Designing a minibinder against a streptococcal valyl-tRNA synthetase arm domain protein

The target is a Streptococcus protein containing a valyl-tRNA synthetase tRNA-binding arm domain.

Target sequence: MIQKCGIIDIPQLADFLNVKGELARLDKKLLSNERFVANAKPEVVQEERDKQADYQAKYDATVARIDEMKKLVR

Starting binder sequence: SSSWSREEMERILLRAMVLQGFFAIESDDEELIFALARDVQEMERAVERGDVRRFRRYFRQFMERARRARGKVKSEEALREFEELERILSSA

The two are predicted to dock like this:
């Protein structure tokens, strides 16, 4: 029961920290690195955007689990 | 009172899990995040064993760590959960 509700499982926590790290890297590359966006082939940029969307979905799922746990303590 | 029921310990544990989750979201300090998670894990094991003294020890340790790191969370929800757990610990 408790394992379903969050990221208290050490392996799941490690995975979430990797998701955060990848999102930070992708955010810098796609929003702050003008050289990459201006000079990379469109398909390479799109691959990075696709990765960003995938990691964002994982991040959002974890946040949603925390929101569910909040309902249980109310 | 000085002794929590199993139901009270389970409720405290769930709140600690929520707060630990907020630290995992809002902080980049991985050492802190894993330390909080280990404290929660020990609290959970104590609930399973019915060991209130051990549960209280790890709950205190969790809160000492969270208190020192309070500035690493910014959301109102995280701070509210922190304050509720502080209230529970202080009233025990």
């Amino acid at each position: 029961m408790i394992q379903k509700c969050g990221i208290i499982d050490i392996p799941q926590l490690a995975d979430f920290l990797n998701v955060k790290g990848e999102l930070a890297r992708l955010d810098k590359k796609l929003l702050s690195n003008e050289r990459f966006v201006a000079n990379a082939k469109p398909e390479v940029v799109q691959e990075e955007r696709d990765k960003q969307a995938d990691y964002q979905a994982k991040y959002d799922a974890t946040v949603a689990r925390i929101d569910e746990m909040k309902k249980l303590v109310r | 009172s000085s002794s929590w029921s199993r139901e009270e310990m389970e409720r405290i544990l769930l709140r600690a899990m929520v707060l630990q989750g907020f630290f995992a979201i809002e902080s980049d300090d991985e050492e802190l995040i894993f330390a909080l998670a280990r404290d929660v894990q020990e609290m959970e094991r104590a609930v399973e064993r019915g060991d209130v003294r051990r549960f209280r020890r790890y709950f205190r340790q969790f809160m000492e760590r969270a208190r020192r790191a309070r500035g690493k969370v910014k959301s109102e929800e995280a701070l509210r959960e922190f304050e509720e757990l502080e209230r529970i610990l202080s009233s025990a």

All structures and binding outcomes here are computer predictions, not measurements.

What does F34P/E77Y do to the starting design, our first baseline? Binder F34 lies against target I10, L13, A14 and L17, while binder E77 forms a salt bridge with target K70.

Result: Predicted binding is about the same. P34 keeps only target L17, and Y77 meets target K70 without the charge pairing. The contacts do not explain why these losses cost so little.

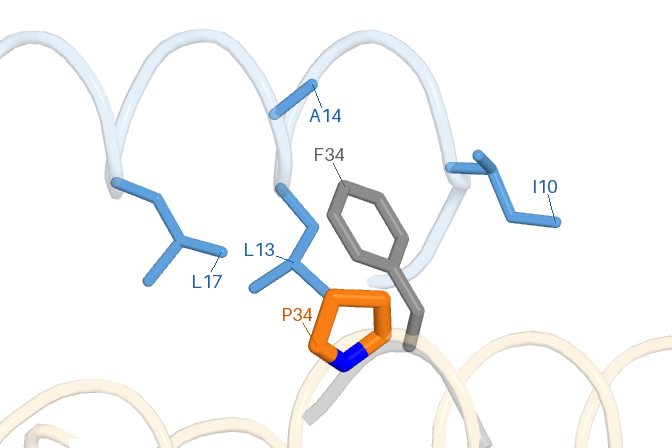
F34P beside target I10, L13, A14 and L17, with the old side chain gray, the new one orange and the target blue. Only one of the repeated predictions is pictured each time, with dashes for its possible hydrogen bonds; the description keeps to bonds found in a majority of the models.

How does R11E/F34H fare? Binder R11 only grazes target V73, and F34 covers the hydrophobic patch around target L13.

Result: The mutant underperforms in silico. E11 still grazes target V73, and H34 retains only target L17. Proline lost the same contacts without a penalty, so histidine's polarity or the charge reversal at binder position 11 may be responsible.

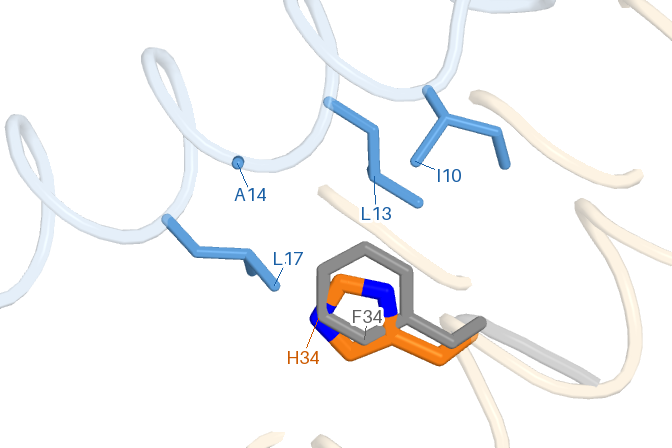
F34H with target I10, L13, A14 and L17.

What about R15S/A37K? Binder R15 rests on target V73 and hydrogen-bonds to its backbone, while A37 sits at the edge of target I10 and L13.

Result: It comes out far behind in the prediction, with no reliable bound arrangement to inspect. A charged lysine beside hydrophobic residues could be the cause, as could shortening the arginine.

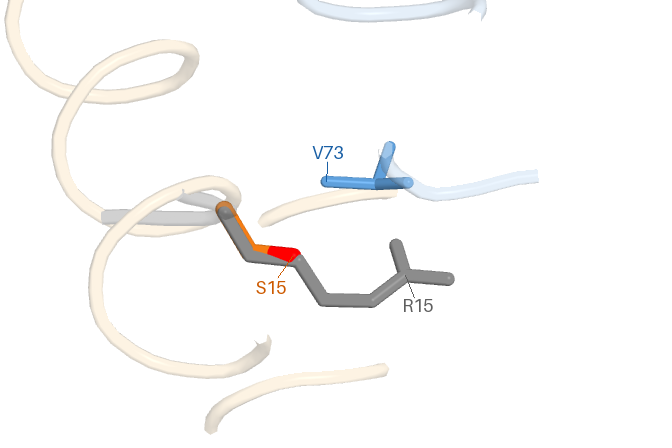
R15S near target V73, with the mutant laid onto the baseline's pose.

Where does R11V/A24W/E30L land? Binder R11 skims target V73, and E30 touches target L17. Binder A24 nestles against target I7 and F16, its backbone hydrogen-bonded to target K20.

Result: This is a poorer predicted binder. V11 and L30 behave much as before, while W24 reaches target I8, L13, F16 and T62. Binder M17 loses target I8 and M69, and binder I25 loses target F16, suggesting that the bulky ring disrupts neighboring packing.

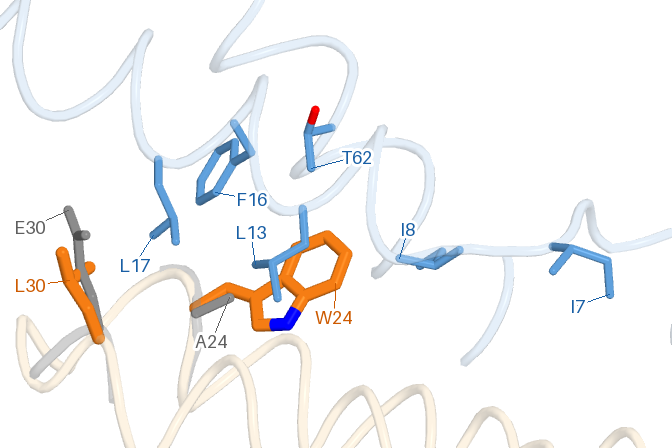
A24W and E30L among target I7, I8, L13, F16, L17 and T62.

What happens with S27N/I33V? The backbone of binder loop residue S27 hydrogen-bonds to target K20, and I33 leans on target L13 and L17.

Result: The prediction hardly moves. N27 keeps the hydrogen bond, plausibly because it needs no particular side chain. The shorter V33 gives up target L17 but holds on to target L13.

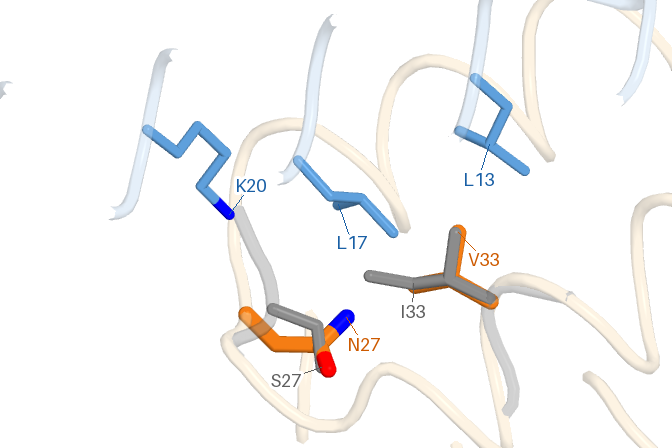
I33V and S27N with target L13, L17 and K20.

How does V40D/E44R compare? Both sit in the binder's second helix, V40 against target I8 and E44 just within reach of target I2 and I8.

Result: No real change in affinity is expected. D40 makes no lasting contact, while R44 settles against target I2. These positions may be peripheral, or the gain may offset the loss.

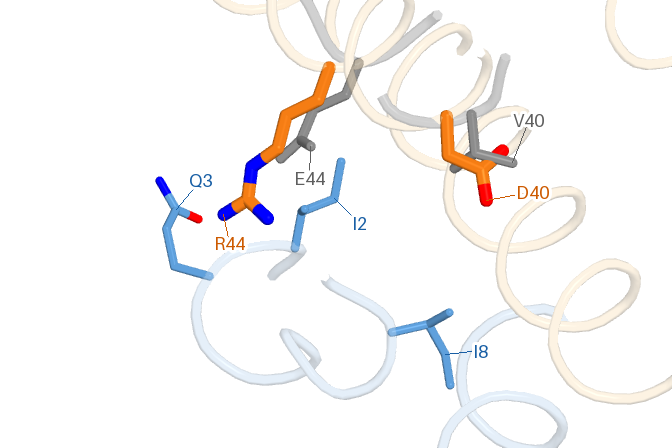
E44R and V40D near target I2, Q3 and I8.

What comes of L14M/E30K? Binder L14 fits against target M69, L72 and V73, and E30 against target L17.

Result: The mutant ties with the baseline in silico. M14 keeps target L72 and V73, probably enough hydrophobic contact for this spot. K30 only brushes target L17, so that contact seems dispensable.

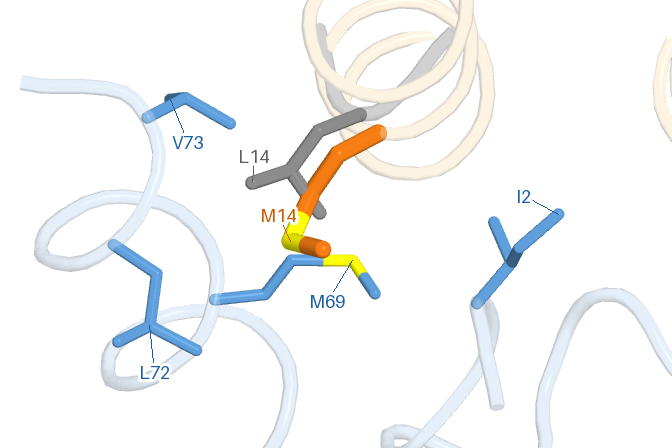
L14M with target I2, M69, L72 and V73.

And A24P/D28Y? Binder A24 meets target I7, F16 and K20, while D28, in the following loop, only grazes target K20.

Result: The pair is expected to reduce affinity. Y28 now lies against target K20, and P24 trades target I7 for L13. As with W24, binder M17 loses target I8 and binder I25 loses target F16, hinting that this end of the first helix is easily disturbed.

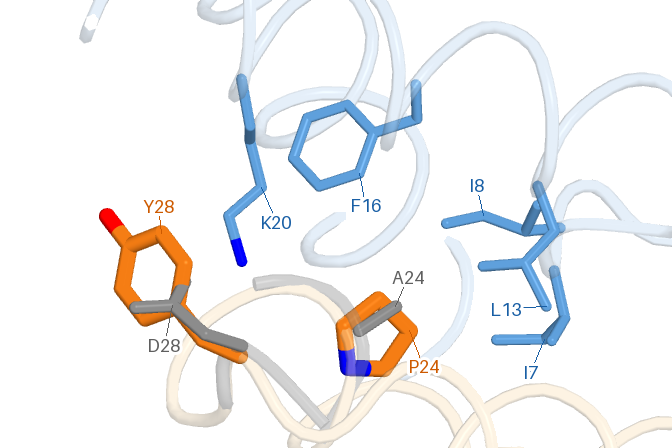
A24P and D28Y among target I7, I8, L13, F16 and K20.

What does F34Y/R54A/R80D bring? Binder F34 spans target I10, L13, A14 and L17, whereas R54 and R80 have no persistent target partners.

Result: It comes out ahead in the prediction, and all three swaps enter the baseline. Y34 covers the same patch, and neither A54 nor D80 makes steady contact. Elsewhere, binder E10 picks up target I2 and binder Q20 picks up target I8, though binder E77 now sits near the like-charged target D67. Removing two positive charges might suit this lysine-bearing surface, but no single swap can be credited.

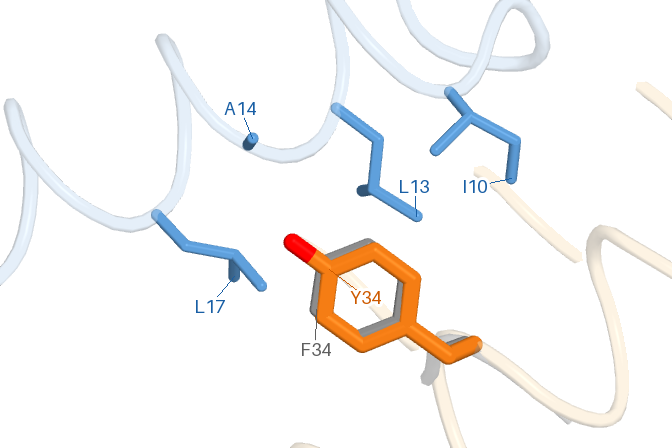
F34Y with target I10, L13, A14 and L17.

How does R15M/I25F do? Binder R15 hydrogen-bonds to the backbone of target V73. Binder I25 fits among target F16, V63 and I66, with a backbone hydrogen bond to target K20.

Result: The mutant is a much poorer predicted binder. M15 touches target V73 but cannot make the hydrogen bond. F25 adds target I7, Y59 and T62 yet loses the bond to target K20, so the ring may be pushing the binder backbone out of place.

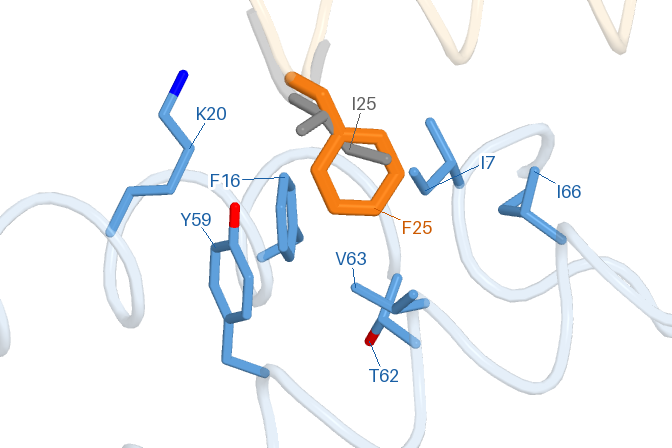
I25F among target I7, F16, K20, Y59, T62, V63 and I66.

What follows from L14W/A37H? Binder L14 contacts target M69, L72 and V73, and A37 skims target I8, I10 and L13.

Result: Predicted binding stays about level. W14 adds target C5 and a hydrogen bond to the backbone of target M69. H37 lies along target I8, D9, I10 and L13, bonding to the backbone of the first two. Binder R15 loses its hydrogen bond and binder Q20 its contact with target I8, which may cancel the gains.

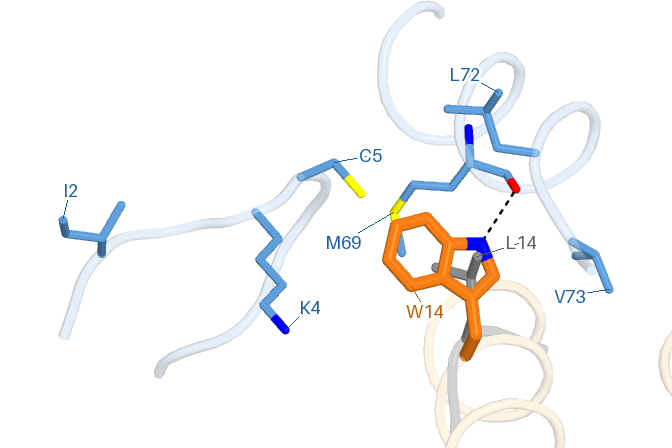
L14W with target I2, K4, C5, M69, L72 and V73.

What is the effect of E10Y/A24N? In this baseline, binder E10 rests on target I2, and A24 meets target F16 and K20.

Result: It underperforms badly in silico. Y10 has no steady partner, and binder L13 also loses target I2. N24 keeps alanine's contacts but sets a polar amide against target F16. Either swap could be at fault, though larger residues at binder position 24 have consistently accompanied a decline.

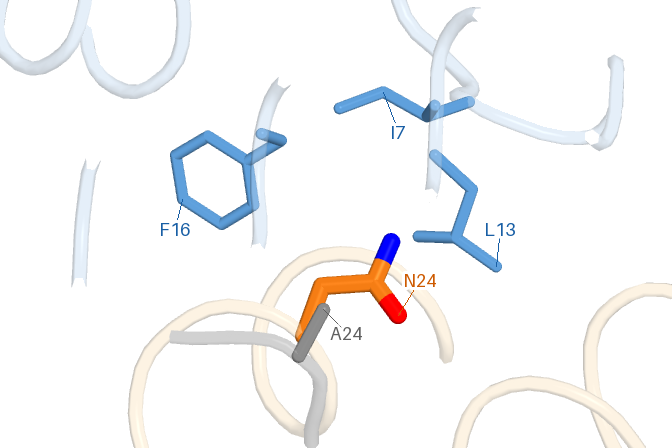
A24N near target I7, L13 and F16.

Where does E10Y/L14F/Y34R stand? Binder E10 touches target I2, L14 meets target M69, L72 and V73, and Y34 covers target I10, L13, A14 and L17.

Result: A large drop in affinity is predicted. Y10 again finds no partner, F14 exchanges target L72 for I2, and R34 scarcely reaches its patch. Binder E77 also loses its salt bridge to target K70. Since binder position 14 accepted methionine and tryptophan, the likelier causes are Y10 and the charge that R34 brings to a hydrophobic surface.

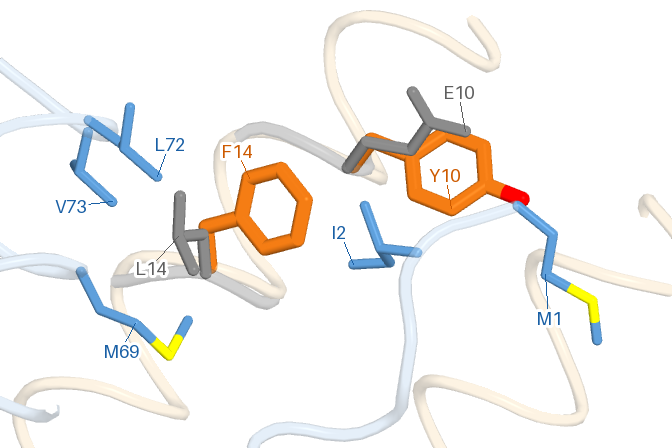
L14F and E10Y with target M1, I2, M69, L72 and V73.

How about F22Y/E77P? Binder F22 lies against target K70. Binder E77 forms a salt bridge with that lysine but is also close to the negative target D67.

Result: The pair is expected to enhance affinity and joins the baseline. Y22 contacts target I66 and K70 and hydrogen-bonds to target D67, which phenylalanine cannot do. P77 still touches target K70 without repelling target D67, and binder E81 takes over the salt bridge. The new bond and the relieved repulsion may both contribute.

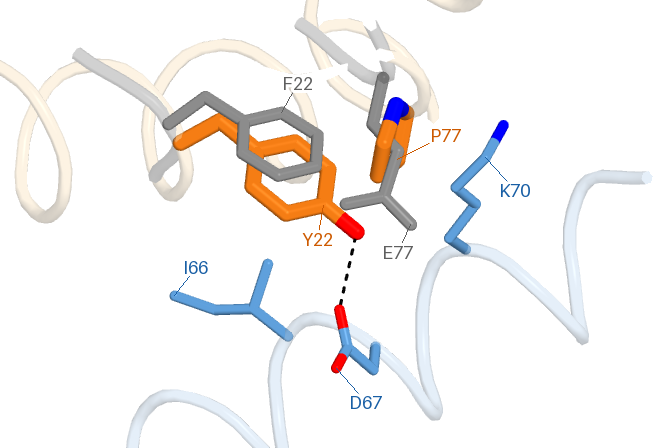
F22Y and E77P with target I66, D67 and K70.

What does A37G/E44R change? Binder A37 lightly touches target I10 and L13, and E44 now grazes target K4.

Result: It draws level in the prediction. G37 remains marginal and R44 makes no lasting contact, suggesting that neither original side chain contributes much.

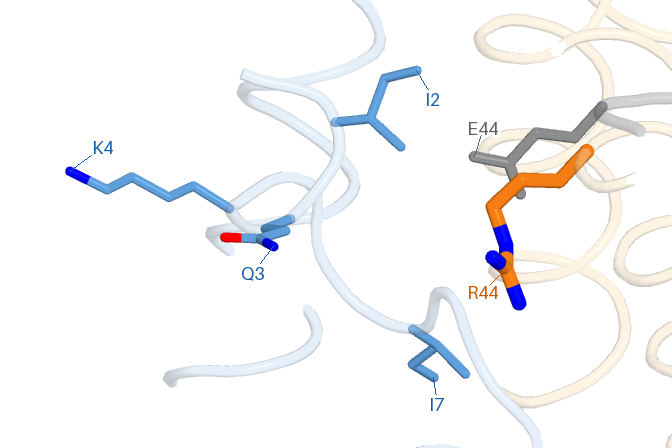
E44R near target I2, Q3, K4 and I7.

What happens on making Y34F/E48I? Binder Y34 currently contacts target I10, L13 and L17, while E48 has no steady partner.

Result: Predicted affinity is essentially unchanged. F34 covers the same residues plus target A14, and I48 stays out of contact. The tyrosine hydroxyl thus appears unnecessary, which casts doubt on F34Y as the source of the earlier gain.

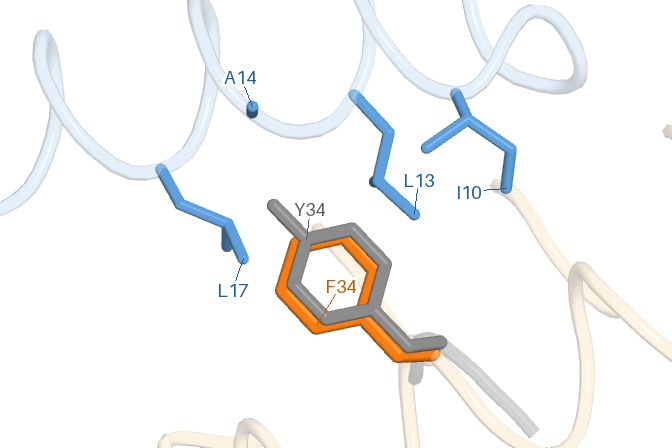
Y34F with target I10, L13, A14 and L17.

How does R11S/R15M/E30K turn out? Binder R11 skims target V73 and R74, R15 hydrogen-bonds to the backbone of target V73, and E30 touches target L17.

Result: The mutant matches the baseline in silico. S11 loses contact, K30 only brushes target L17, and M15 rests on target V73 without the hydrogen bond. That bond seems expendable, which points toward I25F, and less firmly A37K, in the large declines involving binder position 15.

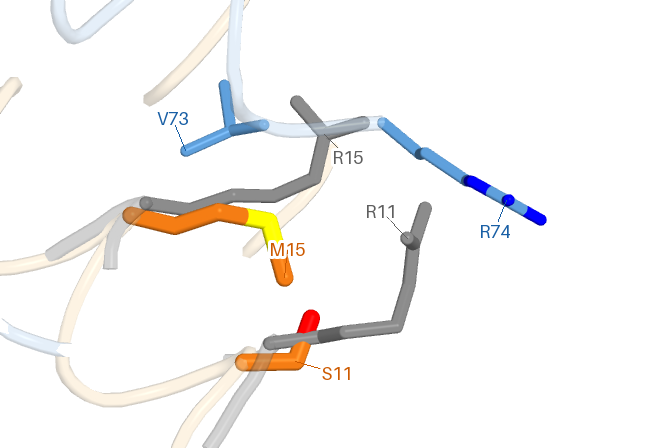
R15M and R11S beside target V73 and R74.

The best design carries F22Y/F34Y/R54A/E77P/R80D. It outperforms the starting design in silico, with a confidently modelled interface.

Final sequence: SSSWSREEMERILLRAMVLQGYFAIESDDEELIYALARDVQEMERAVERGDVRAFRRYFRQFMERARRARGKVKSEPALDEFEELERILSSA

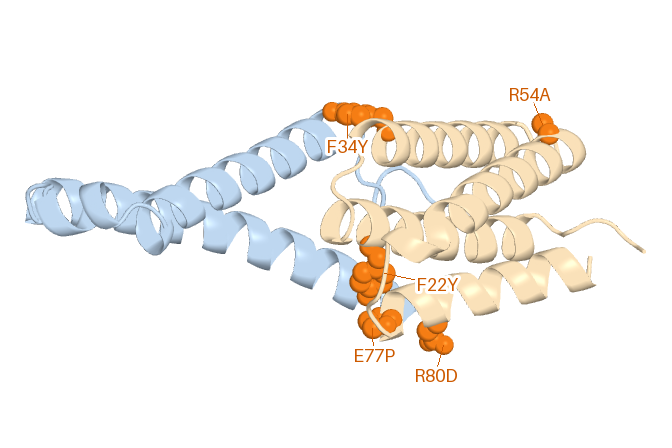
The final complex, with the target pale blue, the binder pale orange and the changed side chains as orange spheres.

The predictions favor a largely hydrophobic interface with a few well-placed polar contacts. On the binder's first helix, nonpolar residues at 14, 17 and 18 cover target I2, I7, M69, K70 and V73, with 14 accepting varied sizes. Binder A24 and I25 seem best left as they are against target F16, where the backbones of binder 24, 25 and 27 can hydrogen-bond to target K20. At binder position 34, phenylalanine or tyrosine suits target I10, L13 and L17.

Around target D67 and K70, the predictions favor binder Y22 as a hydrogen-bond donor together with an uncharged residue at 77, while binder D80 and E81 pair with the lysine in the final model. They disfavor mutants with larger residues at binder 24 or 25, tyrosine at 10, histidine or arginine at 34, or lysine at 37, although each was tried only alongside other swaps. Extra contacts alone do not ensure better predicted binding, particularly when they displace existing ones.